Engineer: The surface our nanobody covers on the target, a bacterial DUF3253 domain-containing protein, combines a lysine-bearing helical face with neighbouring strands and histidine-bearing loops.

The target sequence is: MSDADDRIEIESITSPHHRQRVDRAKYMAMRDALLPVLPEAPPGITVAEAKAALLDHLSQDLFPGGEKAGWWLKAVQLDLEAKGIIARGNARPVRLYRCL

The starting nanobody is: QVQLVESGGGLVQPGGSLRLSCAASGFIDYTFYEYPMGWFRQAPGQGLEAVAAISGFGDTTYYADSVKGRFTISRDNSKNTLYLQMNSLRAEDTAVYYCAAANLGLRLNRRDYQYWGQGTLVTVSS

Analyst: All structures here are model-generated, and the binding effects are predicted from them, not measured. Numbering is sequential along each chain, with no antibody scheme. The binder's CDR1 loop lies against the helical face, CDR2 meets target K68, and CDR3 reaches from target W71 to H18.

Engineer: Binder G105, in CDR3, only grazes target Q20. Would G105F likely compromise the binder's hold?

Analyst: Unlikely; the hold is predicted to tighten. The ring rests against target I10, H18 and Q20, probably covering surface that glycine leaves exposed, though binder L104 loses contact with target L78. This design becomes the baseline, on which substitutions are made and judged.

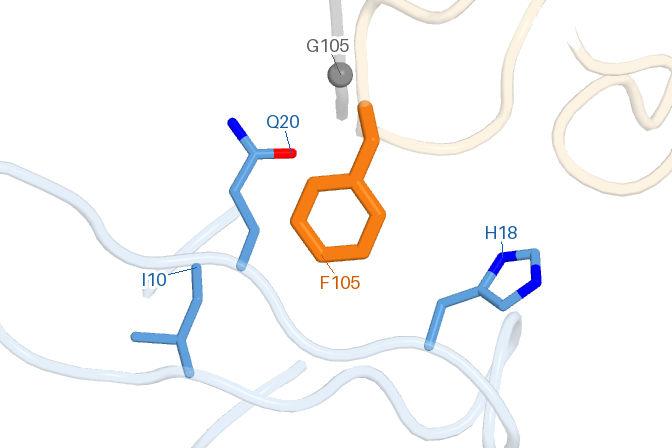
G105F beside target I10, H18 and Q20, with the old side chain gray, the new one orange and target residues blue. Each close-up shows one of several predicted models, with close polar atoms joined by dashes; the text goes by what most predictions agree on, which may be fewer bonds.

Engineer: Binder F105 has those contacts, and R107 hydrogen-bonds to the backbone of target R19. Might F105M+R107G be expected to bind more poorly?

Analyst: No; predicted binding is similar, so the baseline stays. Methionine keeps target H18 and Q20, G107 has no lasting contact, and binder L104 regains target L78 while binder N103 loses a hydrogen bond to target S12. A flexible hydrophobic chain may partly replace the ring.

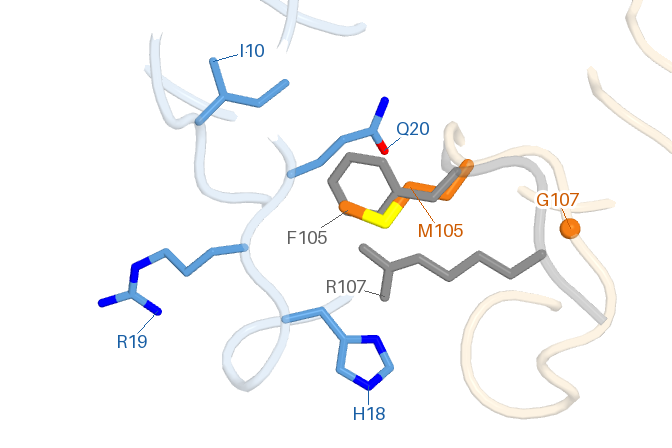
F105M+R107G with target I10, H18, R19 and Q20.

Engineer: Binder Y30 touches target V47 and K74 and hydrogen-bonds to Q77. Binder L104 sits against target W71, K74 and A75, its backbone bonding to W71. Any binding penalty from Y30A+L104Y?

Analyst: Yes, a large predicted penalty, with no reliable placement of the binder. Alanine may leave a gap, or tyrosine may crowd the helix; the pair doesn't separate these.

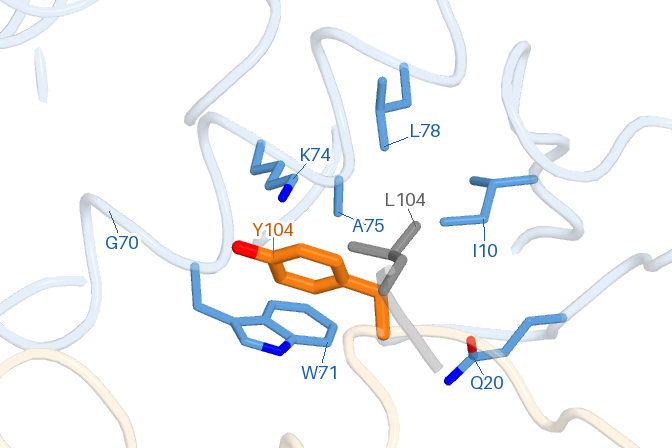
L104Y among target residues including W71, K74, A75 and L78.

Engineer: In CDR2, binder D59 forms a salt bridge with target K68, while binder F105 covers target I10, H18 and Q20. Would D59Q+F105Q likely compromise the hold?

Analyst: Yes, severely in the prediction, and no convincing complex emerges. Giving up a charge pair and a hydrophobic ring could each contribute.

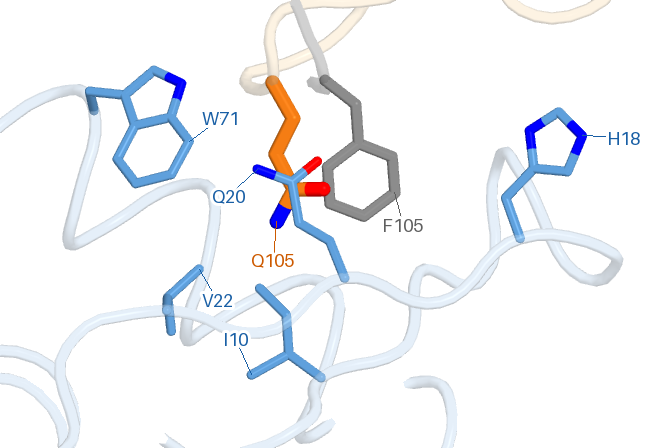
F105Q, laid onto the earlier design's pose, with target I10, H18, Q20, V22 and W71.

Engineer: Binder F57 also leans on target K68. Might F57L+F105G, changing it along with the ring beside target H18, bind more poorly?

Analyst: Yes, much poorer binding is expected, and the binder's position is uncertain. The starting design has a modelled interface with G105, so losing the flat ring at 57 may add to the damage.

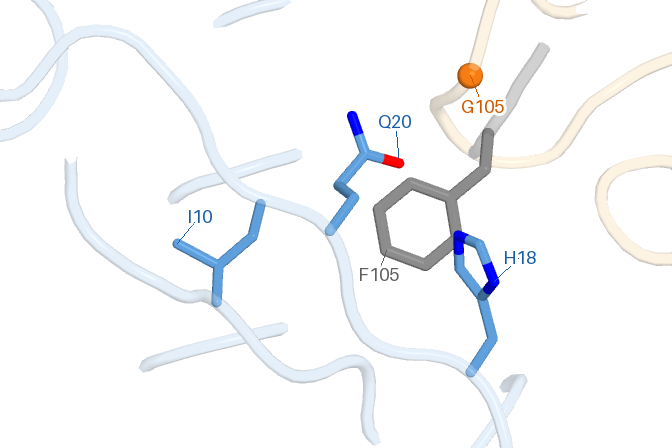
F105G with target I10, H18 and Q20.

Engineer: In CDR3, binder N103 hydrogen-bonds to target S12 and T14, and through its backbone to K74. Any penalty from N103D?

Analyst: None; it's a predicted bonus, and the new baseline. Aspartate touches T14 and keeps the backbone bond, while binder F105 loses target I10. These contacts don't explain the gain, though a negative charge near target K74 may help.

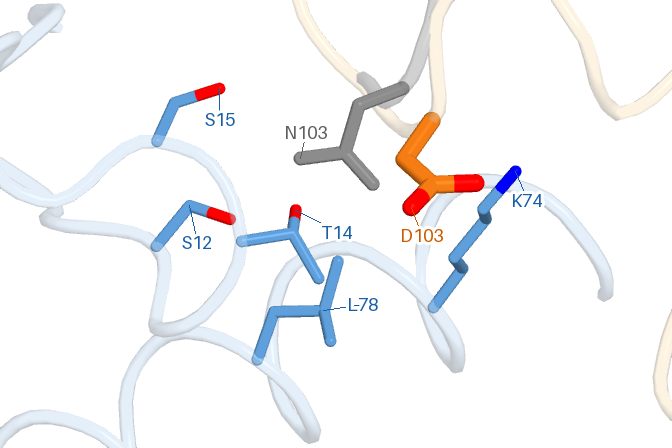
N103D with target S12, T14, S15, K74 and L78.

Engineer: Binder F105 now lies against target S12, S15, H18 and Q20. Would F105R likely loosen the hold?

Analyst: Yes, a looser hold is predicted. Arginine keeps H18 and Q20 and bonds to the backbone of target R19, but leaves both serines. That bond apparently doesn't repay the loss of the ring's fit.

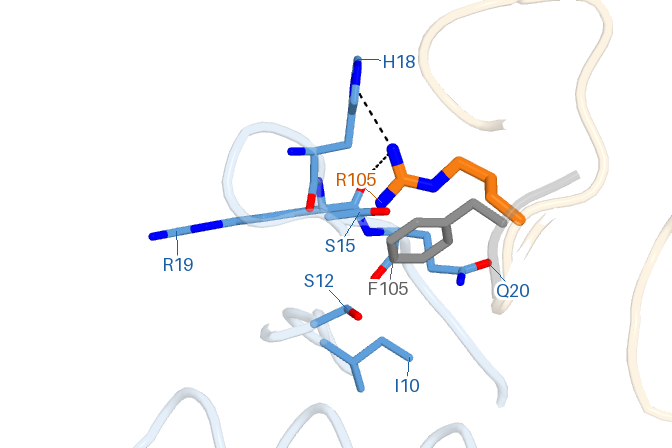
F105R with target I10, S12, S15, H18, R19 and Q20.

Engineer: Binder Y35, in CDR1, just brushes target K74. Might the Y35R variant bind more poorly?

Analyst: Yes, far poorer binding is expected, without a dependable pose. So faint a contact doesn't explain that. Tyrosine may support the loop, or arginine may be repelled by K74.

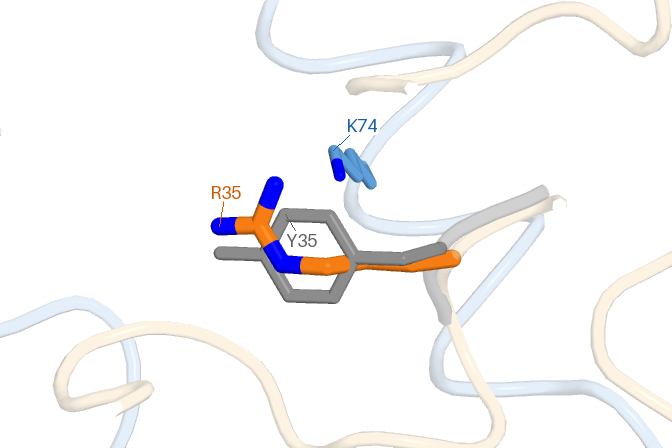
Y35R beside target K74.

Engineer: Binder D112, in CDR3, hydrogen-bonds to target H18, which binder F105 touches along with S12, S15 and Q20. Any penalty from F105I+D112Y?

Analyst: Yes, a predicted penalty. Isoleucine reaches only H18 and Q20, and tyrosine rests on H18 without the hydrogen bond. Either the reduced coverage or the missing bond could be responsible.

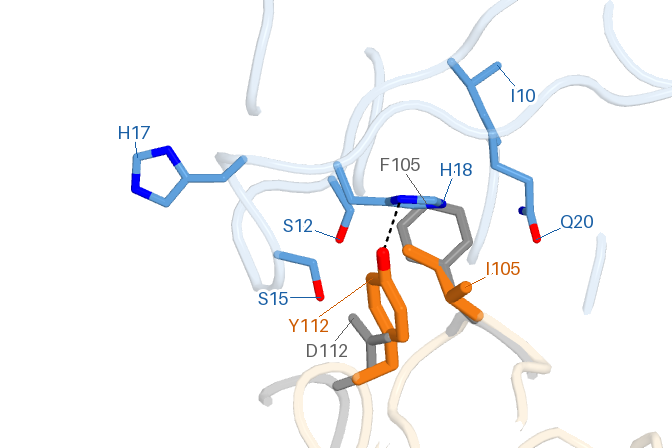
F105I+D112Y with target I10, S12, S15, H17, H18 and Q20.

Engineer: In CDR1, binder D29 touches target V94 and hydrogen-bonds to its backbone. Would D29L likely compromise the hold?

Analyst: Yes, the computed hold is far weaker, and the binder has no trustworthy position. Leucine may be too bulky and greasy for this spot beside a target loop.

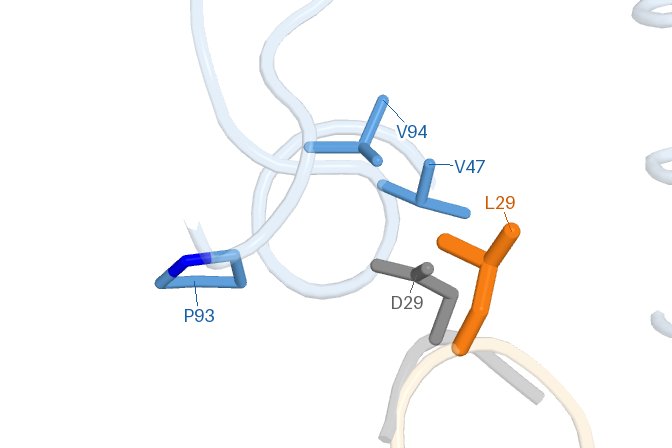
D29L with target V47, P93 and V94.

Engineer: Back at binder F105, against target S12, S15, H18 and Q20, might F105K bind more poorly?

Analyst: Yes, much poorer binding is expected. Lysine touches Q20 and bonds to the backbone of target R19, while binder R111 picks up H18. A slender, charged chain seems a poor replacement for a broad, nonpolar face.

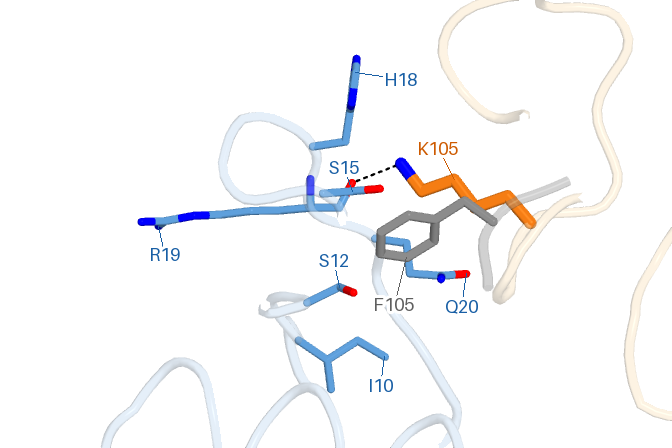
F105K with target I10, S12, S15, H18, R19 and Q20.

Engineer: Binder Y30 lies against target V47 and K74 and hydrogen-bonds to Q77. Any penalty from Y30F?

Analyst: Yes, a penalty is predicted. The ring still meets V47 and K74, but the Q77 bond is gone. Since only the hydroxyl is removed, that bond probably matters.

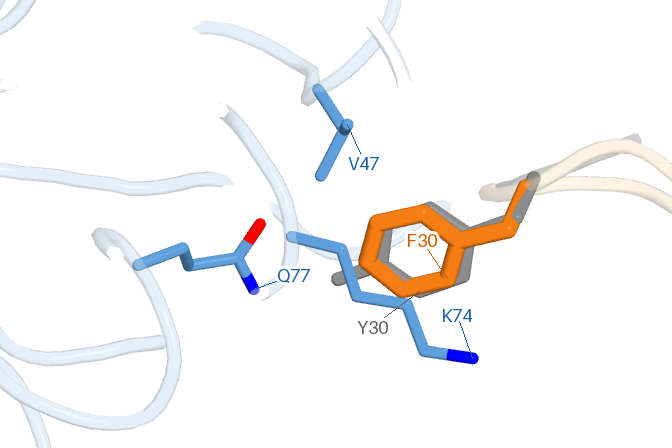
Y30F with target V47, K74 and Q77.

Engineer: Binder R111, in CDR3, rests on target H17. Would R111S likely weaken the hold?

Analyst: Unlikely; the predicted hold stays about the same, and the baseline is unchanged. Serine only skims target H18, and binder F105 regains target I10. The H17 contact seems dispensable.

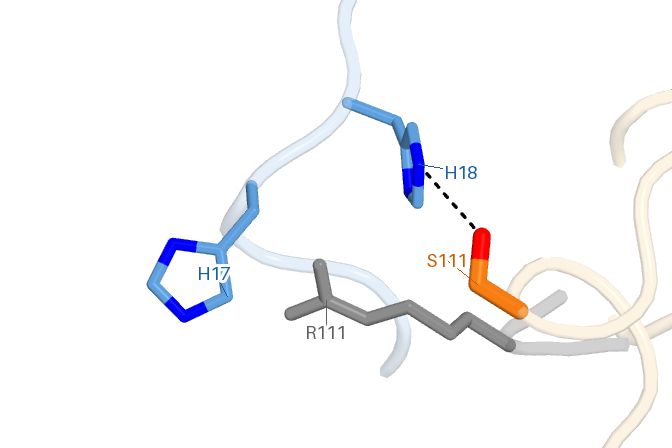
R111S with target H17 and H18.

Engineer: In CDR1, binder Y33 grazes target K51 and G70. Binder E34 forms a salt bridge with K51, touches G70, and bonds through its backbone to target K74. Might Y33K+E34D bind more poorly?

Analyst: No; it is expected to bind better, and both substitutions enter the baseline. K33 has no persistent contact. D34 gives up the salt bridge, keeps the other contacts and hydrogen-bonds to the backbone of target W71, while binder F105 recovers target I10. The shorter acid may suit the start of that helix, though neither substitution is isolated.

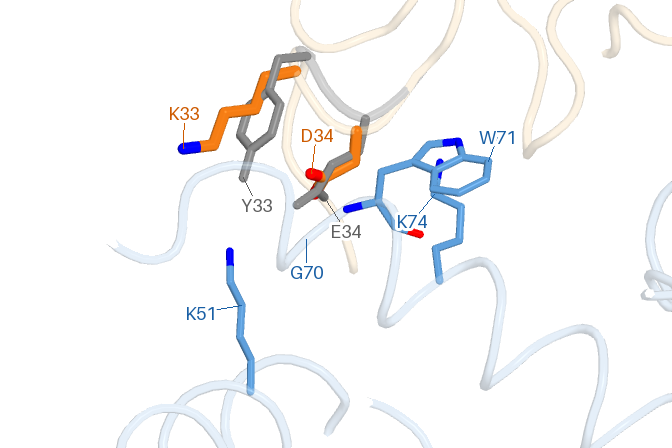
Y33K+E34D with target K51, G70, W71 and K74.

Engineer: Binder P36 makes only glancing contact with target W71. Any penalty from P36V?

Analyst: Yes, a computed penalty. Valine makes no stable contact, and binder L104 loses both its backbone bond to W71 and its contact with target L78. Proline's rigidity may help position the neighbouring CDR3.

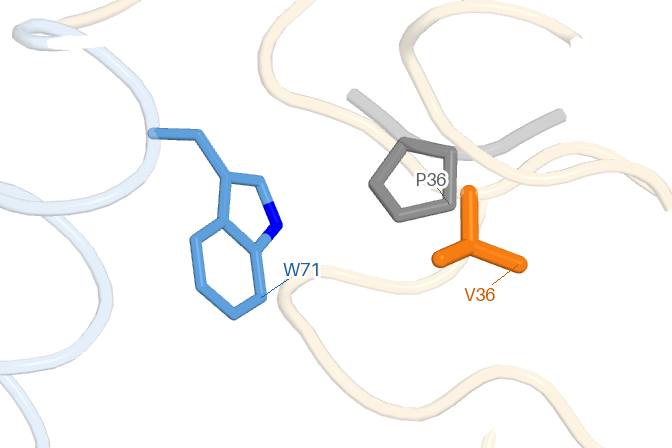
P36V beside target W71.

Engineer: Binder D29 now touches target V47 and V94, still bonding to the V94 backbone. Binder R107 touches and hydrogen-bonds to target H18. Would D29S+R107T likely compromise the hold?

Analyst: Unlikely; the modelled hold tightens, making this the baseline. Serine keeps V47 and threonine keeps H18, without those hydrogen bonds. Binder Y30 gains target G70 and L73, and binder D112 bonds to target S15. Smaller side chains may let the loops settle closer, but the credit can't be divided.

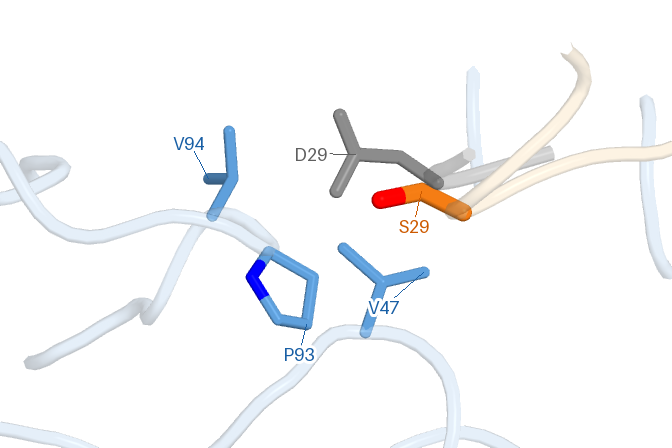
D29S with target V47, P93 and V94.

Engineer: Binder T31 has no regular partner on the target, whereas F105 now spans target I10, S12, S15, H18 and Q20. Might T31Y+F105K bind more poorly?

Analyst: Yes, far poorer binding is expected, with no credible bound arrangement. F105K alone fares badly on an earlier baseline, so it could account for this; the effect of T31Y is unknown.

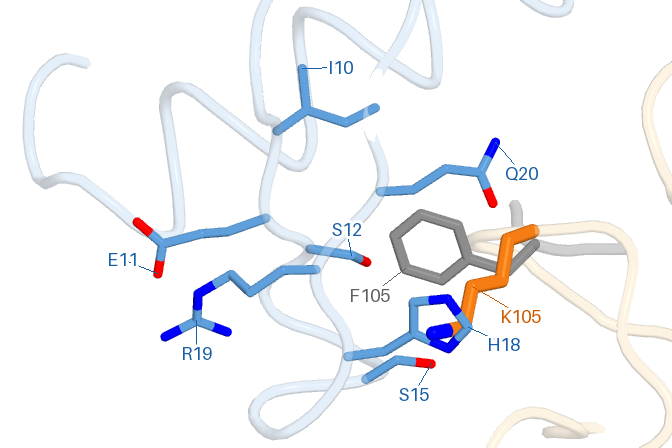
F105K, laid onto the earlier design's pose, with target residues including I10, S12, S15, H18 and Q20.

Engineer: Binder D34 sits against target G70, with hydrogen bonds to the W71 backbone and to K74. Any penalty from D34W?

Analyst: Yes, a heavy predicted penalty, and the binder can't be placed with confidence. Tryptophan probably crowds the helix, and it cannot accept a hydrogen bond as aspartate does.

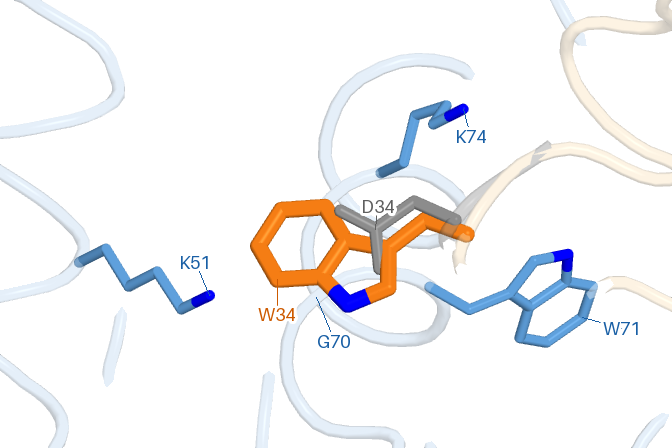
D34W, laid onto the earlier design's pose, with target K51, G70, W71 and K74.

Engineer: Binder Y35 still brushes target K74, and binder F105 covers the patch around target I10 and H18. Would Y35E+F105S likely compromise the hold?

Analyst: Yes, the predicted hold weakens greatly, leaving the pose unresolved. Serine is probably too small to cover that patch, and losing tyrosine may unsettle CDR1, but their shares are unclear.

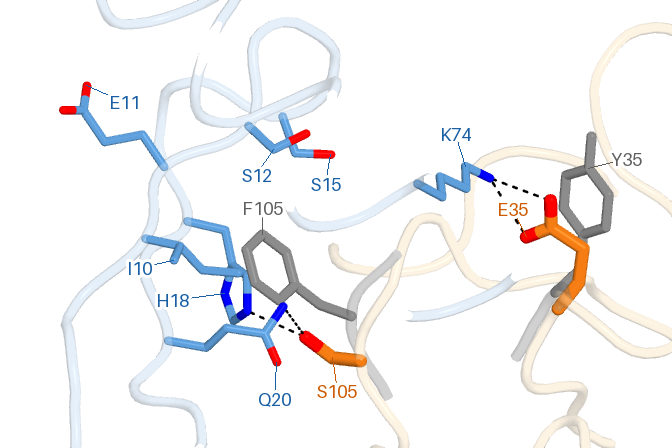
Y35E+F105S with target residues including I10, H18, Q20 and K74.

Engineer: Which design ranks best overall?

Analyst: The one carrying D29S+Y33K+E34D+N103D+G105F+R107T. It is predicted to bind far better than the start, with a confidently modelled interface.

Its sequence is: QVQLVESGGGLVQPGGSLRLSCAASGFISYTFKDYPMGWFRQAPGQGLEAVAAISGFGDTTYYADSVKGRFTISRDNSKNTLYLQMNSLRAEDTAVYYCAAADLFLTLNRRDYQYWGQGTLVTVSS

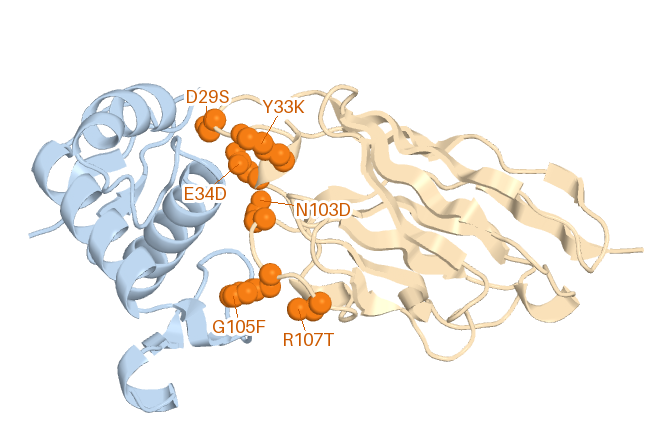
The whole final complex, with the target pale blue, the binder pale orange and side chains that differ from the start as orange spheres.

Engineer: What does this target want from a binder?

Analyst: The predictions favor aromatic anchors at binder positions 105 and 30: phenylalanine over target I10, H18 and Q20, and tyrosine against the helical face, its hydroxyl reaching target Q77. They favor aspartate at 103, near target K74. On the evidence of paired substitutions, they also favor a short acid at 34 and small polar residues at 29 and 107.

Binder L104 on target W71, binder F57 and D59 at target K68, and binder D112 at target H18 round out the main modelled contacts. Those hydrophobic and acidic side chains look worth keeping, though none is changed alone against its baseline. Binder position 111 appears more forgiving.

The predictions disfavor positive charge or tiny side chains at 105, bulky hydrophobic residues at 29 or 34, and the replacements tried for binder Y35 and P36, which hardly touch the target but may hold the loops in shape.